The target was a MerR family transcriptional regulator from Porphyromonadaceae.

Target sequence: MARRLFHRIKEVAHQLGEPVSTIRYWESVFPQISPQTTPKGVRQYTEKDIETFRAIRYLLREKGMTIEGAISQLNIKKTSLELRSDTLCQLRQIRHQLQALREALD

Starting antibody Fv, numbered sequentially along its heavy (H:) and light (L:) chains: VH: QVQLVQSGAEVKKPGSSVKVSCKASGGTFSNVIISWVRQAPGQGLEWMGGIILFYGTANYAQKFQGRVTITADESTSTAYMELSSLRSEDTAVYYCARPSNNYGTDSRFGIWGQGTMVTVSS VL: DIQMTQSPSTLSASVGDRVTITCRASQSIIEFLAWYQQKPGKAPKLLIYKASTLQSGVPSRFSGSGSGTEFTLTISSLQPDDFATYYCQQYFTELLTFGGGTKVEIK

Computed backbone of the complex, before any changes:
């Protein structure tokens, strides 16, 4: 079976065994997820993104961690080289988290 | 205990609009899906649409696209469903519903409002 | 859209009977299927989610099974309180759909 370089969200949901709405939510709150988008705004997920979703799923579903706990755990496992490559993506995710916090405080 | 309380029954004329409210009490409001489901007399359940409050994004069933607008006001913990261009076949009980858990975006509905009867008659 | 087909539409049964209701999806929904019970004039009540997980407070005579496109709800020994209409609903995609319902009536 040929491996694809990029996957669409429905395919990611199938592989993870999670609903599409869950995939979108995790993307919005985990800074470690930064999928590429096409010029038309369609999200494209790499195999690395899928592995990150698998780690998230394990920490939340099997270990019972909070969102904040899982974010911290994933940061501990990242190397300094991976952190550098993700900087712009992390800034976008931080903005989403701040927006969610502001809405929760309102 | 989380509850959803809906606005009261309404009688409307064809061609008008109706806006039904759904106020949440207890629990977290901002991280859940709020959905609207209707049921005409003697008929089955029909999903109309839902909103993920964190995103502010609403999804609509194709049948209602263009006629339904789902919104929410987080400061009052209230969701709204507005259905325009009413017809007699829109006569139904309208329910709001949400998941039981506070972190779930799974649209398995453990918590339902009491229902709002909307009657469309000339 | 994923179409949900429920069968039978009406079922007559006696107290103590084993009742089975079937739900079929037009494409795979993995296990993201819920079952609801509804009595006249009341909001639906969640019985089962993720195909086979019993909602808290639901009697153990209710069970669910299936994955992919074929799912069943089983009531092992029908009780008087179980005469109601039952609906399946998929929640794999964000465009939710219900089955047409199955009315369980007293024989």
């Amino acid at each position: 079976m040929a491996r694809r370089l990029f996957h669409r969200i429905k395919e990611v949901a199938h592989q993870l065994g999670e609903p599409v709405s869950t995939i979108r939510y995790w993307e919005s709150v985990f800074p470690q997820i930064s999928p590429q988008t096409t010029p038309k705004g369609v999200r494209q997920y790499t195999e690395k993104d899928i592995e990150t979703f698998r780690a998230i799923r394990y920490l939340l579903r099997e270990k019972g961690m909070t969102i904040e706990g899982a974010i911290s755990q994933l940061n501990i496992k990242k190397t300094s080289l991976e952190l550098r490559s993700d900087t712009l993506c992390q800034l976008r995710q931080i903005r989403h988290q701040l927006q969610a916090l502001r809405e929760a405080l309102d | 205990q989380v509850q959803l309380v809906q606005s009261g029954a309404e009688v409307k004329k064809p061609g008008s609009s109706v806006k039904v409210s759904c106020k949440a009490s207890g629990g977290t409001f901002s991280n859940v899906i709020i959905s609207w489901v209707r049921q005409a007399p003697g008929q089955g359940l029909e999903w109309m649409g839902g909103i993920i409050l964190f995103y502010g994004t609403a999804n609509y069933a194709q049948k209602f696209q263009g006629r339904v607008t789902i919104t929410a006001d987080e400061s009052t913990s209230t969701a709204y469903m507005e259905l325009s261009s009413l017809r007699s076949e829109d006569t139904a009980v309208y329910y709001c519903a949400r998941p039981s858990n506070n972190y779930g975006t799974d649209s398995r509905f453990g918590i339902w409002g009491q229902g709002t009867m909307v009657t469309v008659s000339s | 859209d994923i179409q949900m087909t429920q069968s039978p539409s009406t079922l007559s049964a006696s107290v103590g009977d084993r009742v089975t209701i079937t739900c079929r999806a037009s494409q795979s929904i993995i296990e993201f299927l819920a079952w609801y019970q509804q009595k006249p004039g009341k909001a639906p009540k969640l019985l089962i989610y993720k195909a086979s997980t019993l909602q808290s407070g639901v009697p153990s005579r209710f069970s669910g099974s299936g994955s992919g496109t074929e799912f069943t709800l089983t009531i092992s020994s029908l009780q008087p309180d179980d005469f109601a209409t039952y609906y399946c609903q998929q929640y794999f995609t964000e465009l939710l759909t219900f089955g047409g319902g199955t009315k369980v009536e007293i024989k």

All structures and effects on binding described here were predicted by a model, and none was measured at the bench.

Round 1 combined H:Y103N in CDR-H3 with L:F92W in CDR-L3, and the modelled interaction got much stronger. H:Y103 had only grazed target Y25, whereas the asparagine hydrogen-bonded to it through its backbone. The tryptophan still packed against target A13 and P19, traded H14 for V20, and extended the backbone pairing from V20 to S21. The pose shifted, drawing H:Y55 off target R24 and bringing CDR-H1 onto Y25, I67 and E68. Neither edit could be credited alone, and both were carried into the reference, the best design so far.

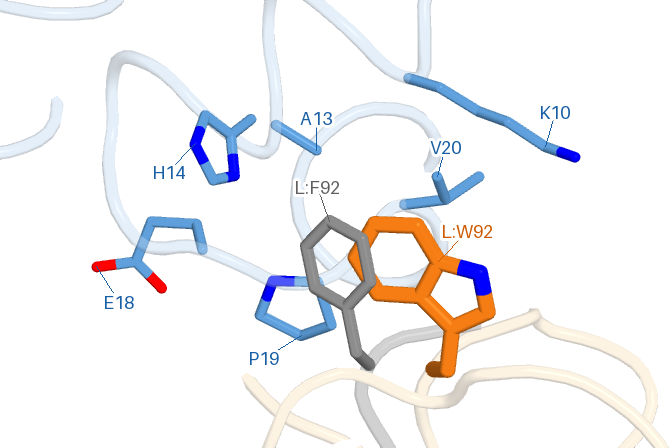
L:F92W beside target A13, H14, P19 and V20, with the old side chain gray, the new one orange and target residues blue. Only one of the repeated predictions is pictured each time, with dashes for its possible hydrogen bonds; a bond that most other predictions lack is treated as absent in the text.

Round 2 tried H:T57L in CDR-H2 with H:G104Y in CDR-H3 and ranked far worse. The leucine found a new contact with target S28 and the tyrosine reached R61, but the glycine's backbone bond to Y25 disappeared. So did that of H:N103, along with the CDR-H1 bonds to target E68. The loop may have needed glycine's flexibility to present its backbone.

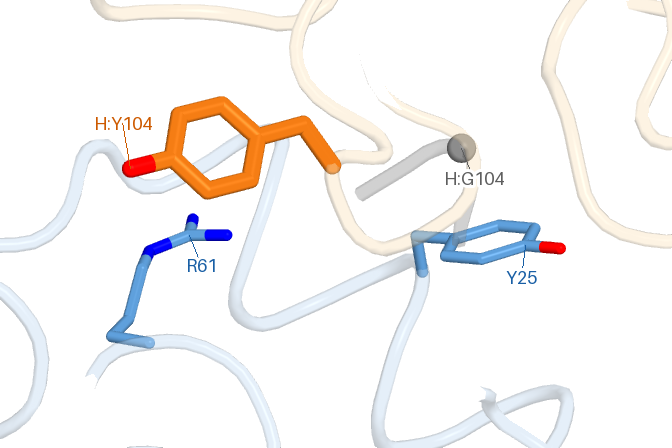
H:G104Y with target Y25 and R61.

In round 3, H:G104L and the reversion L:W92F made the modelled interaction much weaker. Leucine replaced the backbone bond to target Y25 with packing, while phenylalanine regained H14 but gave up the pairing with S21. The antibody adopted another pose, perhaps because those backbone bonds had helped fix its register.

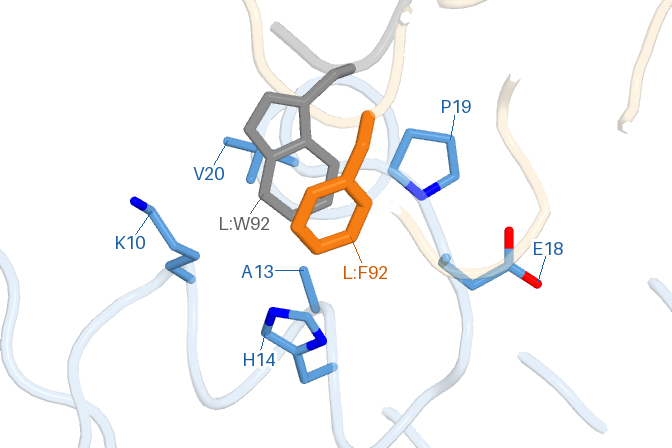
L:W92F with target A13, H14, P19 and V20.

Round 4, H:N31K in CDR-H1 with L:E94N in CDR-L3, was computed to be unfavorable. H:N31 had bonded to target Y25 and E68 and leaned on I67; in the altered pose, lysine merely brushed Y25 and S28. L:N94, lacking the charge for the salt bridge to target R24, paired with the backbone of G64 instead.

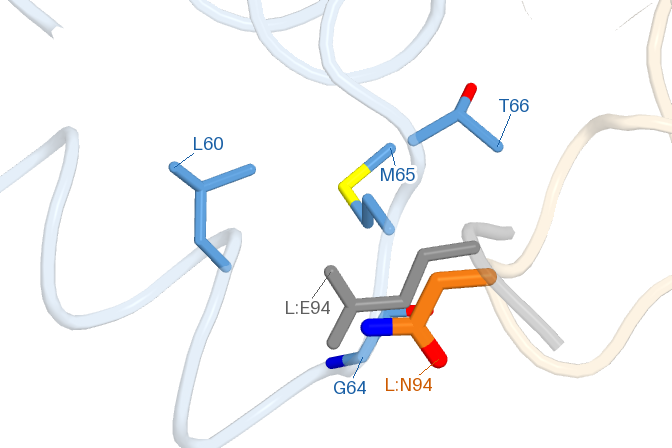
L:E94N near target G64, with the old binder laid onto the new pose.

The reversion H:N103Y, joined by L:Y91M in CDR-L3, ranked far worse in round 5. In the reference, H:N103 had bonded to target Y25, and L:Y91 had covered P19 while its backbone bonded to S21. The variant could not be placed reliably, so there were no new contacts to interpret.

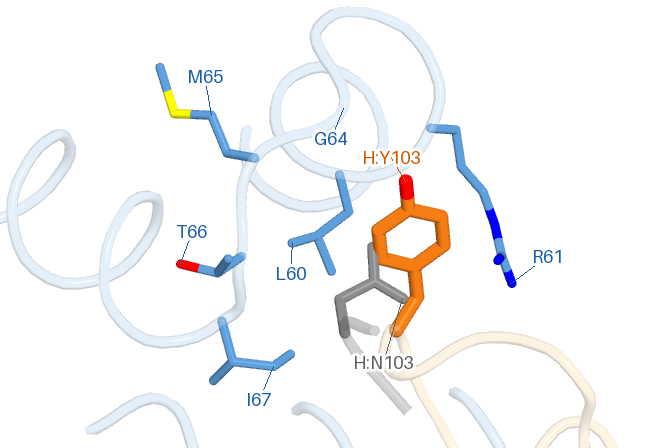
H:N103Y with target L60, R61, M65 and I67.

Round 6 paired H:N31K with H:N103E, and the ranking was essentially unchanged. Lysine kept the backbone bond to target Y25, lost the bond to E68, and lay against V29, I67 and I71. Glutamate exchanged its Y25 bond for packing on target L60 and I67 and a salt bridge to R61. Gains and losses plausibly cancelled, and the reference stood.

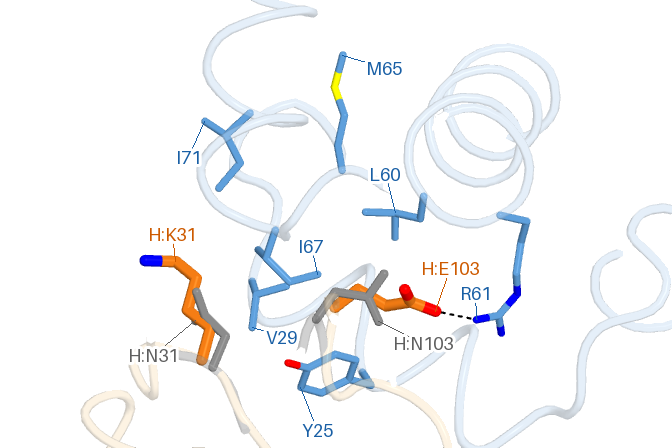
H:N103E and H:N31K with target Y25, V29, R61 and I67.

With H:A58I in CDR-H2 and L:I30M in CDR-L1, round 7 strengthened the modelled interaction. The longer, more flexible methionine reached target H14, where isoleucine had no steady contact in the reference. Neither residue at H:58 engaged the target, although neighboring H:T57 gained a hydrogen bond to S28, so an indirect contribution was possible. H:S30 lost its bond to target E68. Both edits entered the reference.

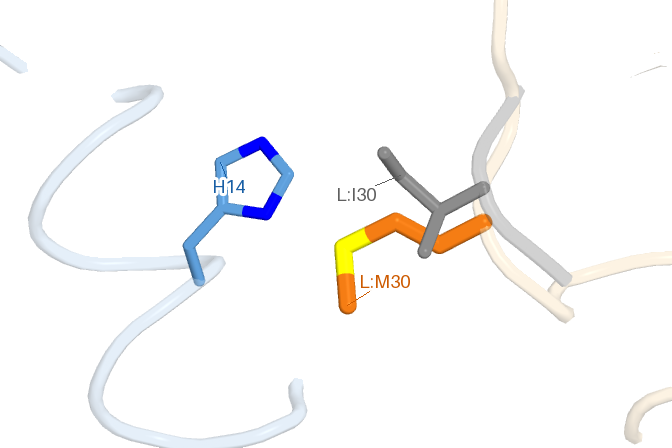
L:I30M with target H14.

Round 8 placed adjacent tyrosines in CDR-H3, H:G104Y and H:T105Y, and ranked far worse. H:104 went from skimming target Y25 to packing against L60 and R61, while H:105 added S21 to its Y25 contact. However, H:I33 came off target Y25 and H:T57 lost its S28 bond, suggesting that the rings fitted at the expense of neighboring loops.

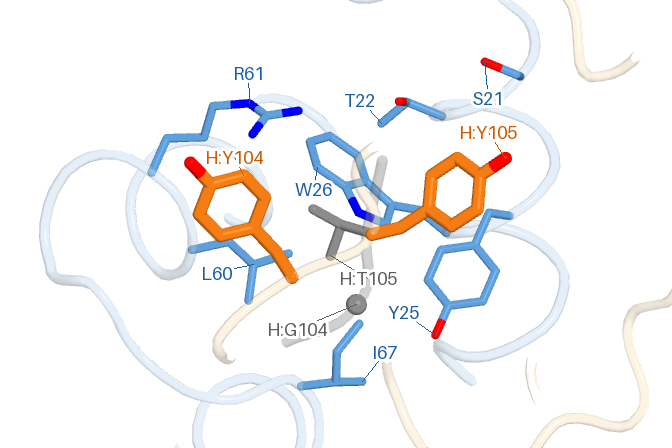
H:G104Y and H:T105Y with target S21, Y25, L60 and R61.

In round 9, H:N31K with H:T105Y weakened the modelled interaction. Lysine turned the hydrogen bond to target E68 into a salt bridge, and tyrosine kept Y25 while adding packing and a backbone bond to T22. Apart from the lost bond between H:T57 and target S28, the contacts offered little explanation.

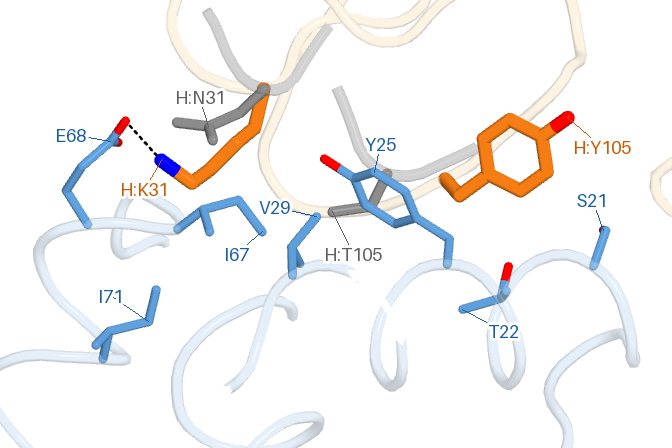
H:N31K and H:T105Y with target T22, Y25, I67 and E68.

Round 10 coupled H:G104Y to L:T93D in CDR-L3 and was computed to be unfavorable. The tyrosine found no stable partner, giving up glycine's light touch on target Y25, and the aspartate stayed as marginal to V20 and S21 as threonine had been. H:T57 again lost its bond, with nothing gained in return.

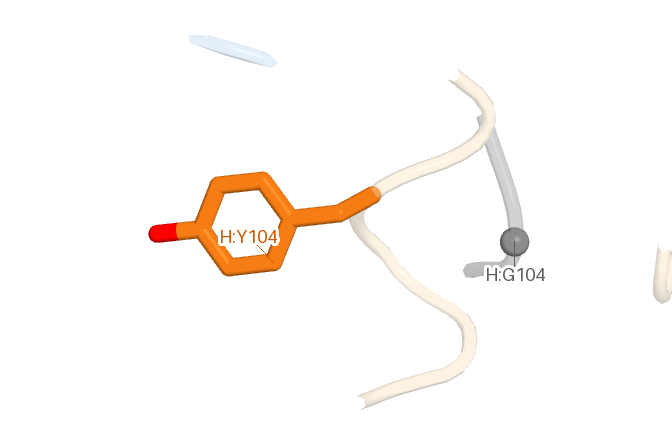
H:G104Y, with the old binder laid onto the new pose and no target residue near enough to draw.

H:N31P and L:Y91N ranked worse in round 11. Both positions kept their backbone bonds, but proline could not hydrogen-bond to target E68, and asparagine lost the ring's packing on P19. New contacts from H:Y55 to target V29 and H:T105 to W26 apparently did not offset these losses and that of the H:T57 bond.

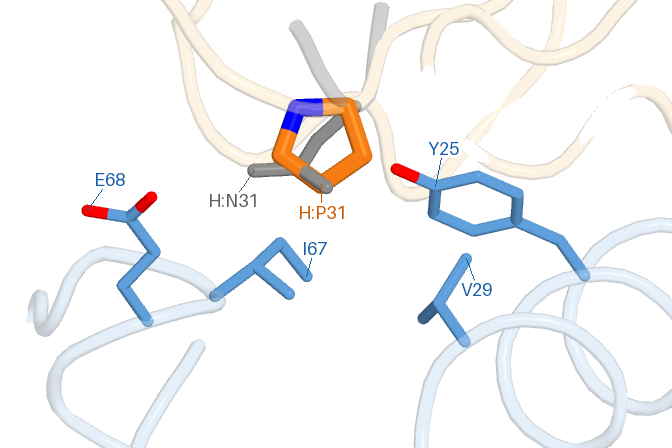
H:N31P with target Y25, V29, I67 and E68.

Round 12 tested H:S30Y in CDR-H1 with H:G104Y, and the modelled interaction got weaker. Where serine had hardly reached target E68, H:Y30 bonded to it and rested on T66, while H:Y104 met R61. But the pose shifted, costing H:N31 its bond to target Y25, H:I33 its packing there, and H:T57 its bond to S28. The hold on Y25 probably mattered more than the additions.

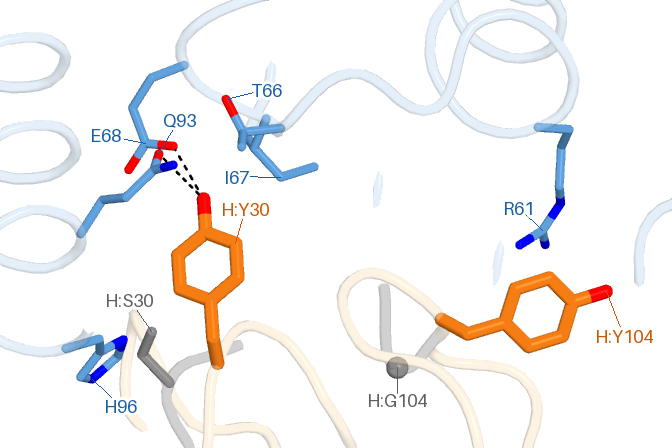
H:S30Y and H:G104Y near target R61, T66 and E68, with the old binder laid onto the new pose.

Round 13, H:S107R in CDR-H3 with L:F32L in CDR-L1, was computed to be strongly unfavorable. The serine had lightly touched target S21, and the phenylalanine had lain across E18 and P19. No trustworthy pose emerged, so either a crowded arginine or the missing ring remained only a guess at the cause.

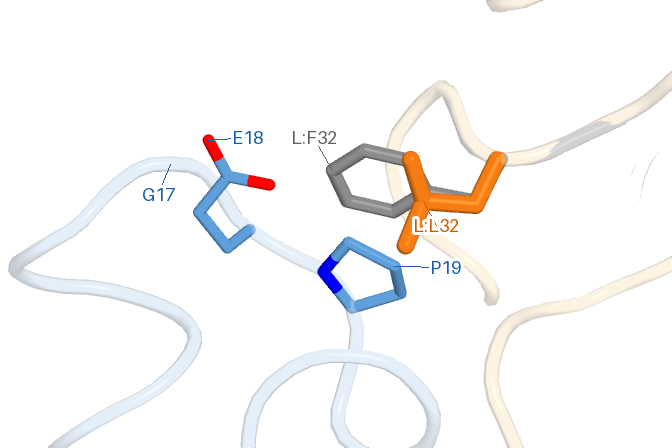
L:F32L near target G17, E18 and P19, with the variant laid onto the earlier pose.

In round 14, H:T105Y with H:S107H ranked better. Threonine had packed only against target Y25; tyrosine spanned Y25, W26, L60 and R61 and hydrogen-bonded to R61, as suits a ring with a polar tip. Histidine firmed up the contact with target S21. H:N103 gained a bond to the backbone of target I67, and H:D106 escaped the like charge of E18, although the H:T57 bond was lost. Since H:T105Y had fared worse with other partners, its benefit seemed to depend on context. Both edits joined the reference.

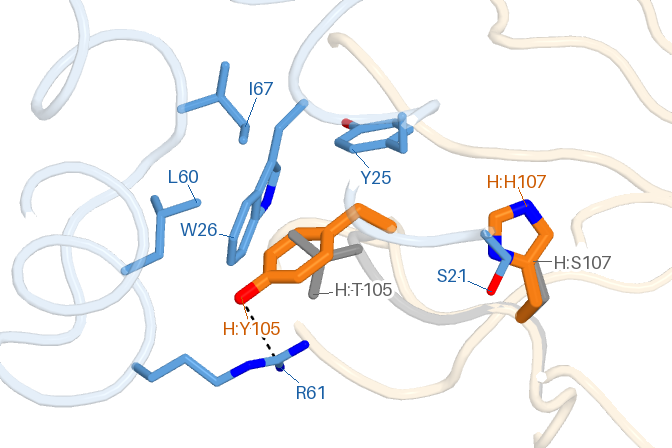
H:T105Y and H:S107H near target S21, Y25, W26, L60 and R61, with the old binder laid onto the new pose.

Round 15 introduced H:I52L in CDR-H2 and H:H107F, weakening the modelled interaction. Leucine added target V29 to its Y25 contact, and phenylalanine added Y25 to S21. Yet H:N103 let go of target I67 and H:D106 returned near E18, so the extra hydrophobic contact may have pulled CDR-H3 out of position.

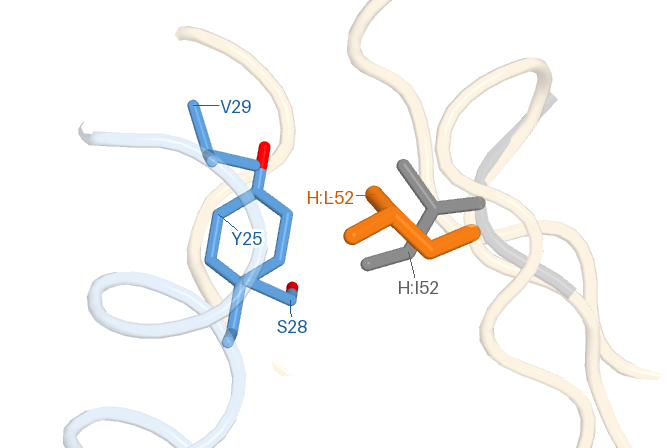
H:I52L with target Y25, S28 and V29.

Round 16 combined H:I33P in CDR-H1 with L:E94I and ranked far worse. Proline lost the packing on target Y25, and isoleucine abandoned S21 and the R24 salt bridge for the backbone of G64 in a different pose. The echo of round 4 suggested that the glutamate helped orient the antibody.

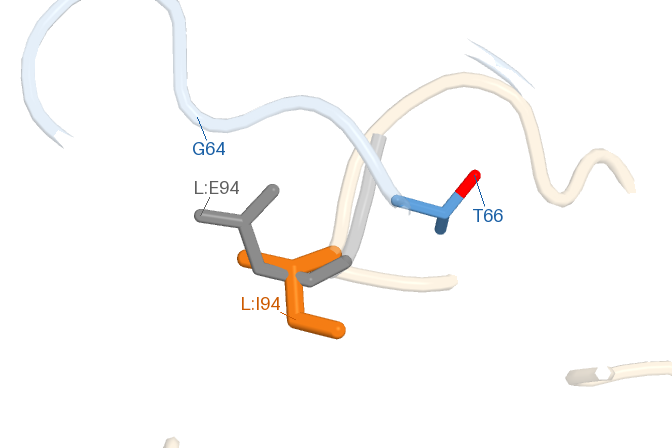
L:E94I near target G64 and T66, with the old binder laid onto the new pose.

The best design overall was the reference from round 14, carrying H:A58I, H:Y103N, H:T105Y, H:S107H, L:I30M and L:F92W. It ranked far better than the start, and its interface was predicted with confidence.

Final sequence: VH: QVQLVQSGAEVKKPGSSVKVSCKASGGTFSNVIISWVRQAPGQGLEWMGGIILFYGTINYAQKFQGRVTITADESTSTAYMELSSLRSEDTAVYYCARPSNNNGYDHRFGIWGQGTMVTVSS VL: DIQMTQSPSTLSASVGDRVTITCRASQSIMEFLAWYQQKPGKAPKLLIYKASTLQSGVPSRFSGSGSGTEFTLTISSLQPDDFATYYCQQYWTELLTFGGGTKVEIK

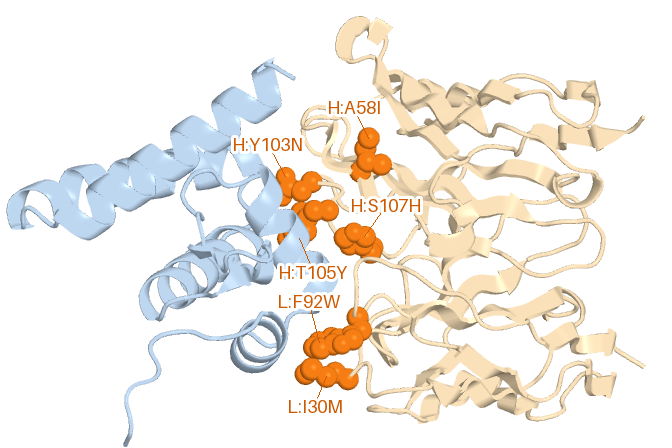
The final complex, with the target pale blue, the binder pale orange and side chains that differ from the start as orange spheres.

With the caveat that edits always came in pairs, the predictions favored a binder that surrounded target Y25 with branched hydrophobics at H:33 and H:52 and a tyrosine at H:105 reaching W26, L60 and R61, accompanied by histidine at H:107 against S21. Asparagines supplied hydrogen bonds, from H:31 to target Y25 and E68 and from H:103 to the backbone of M65 and I67, while H:D106 paired with R61. On the light chain, the predictions favored aromatics at L:32, L:91 and L:92 around target P19, backbone bonds to V20 and S21, methionine at L:30 against H14, and an acid at L:94 facing R24. They disfavored designs that replaced glycine at H:104 with something bulky, neutralized L:E94, removed the rings around P19, or gained packing at the cost of several established contacts.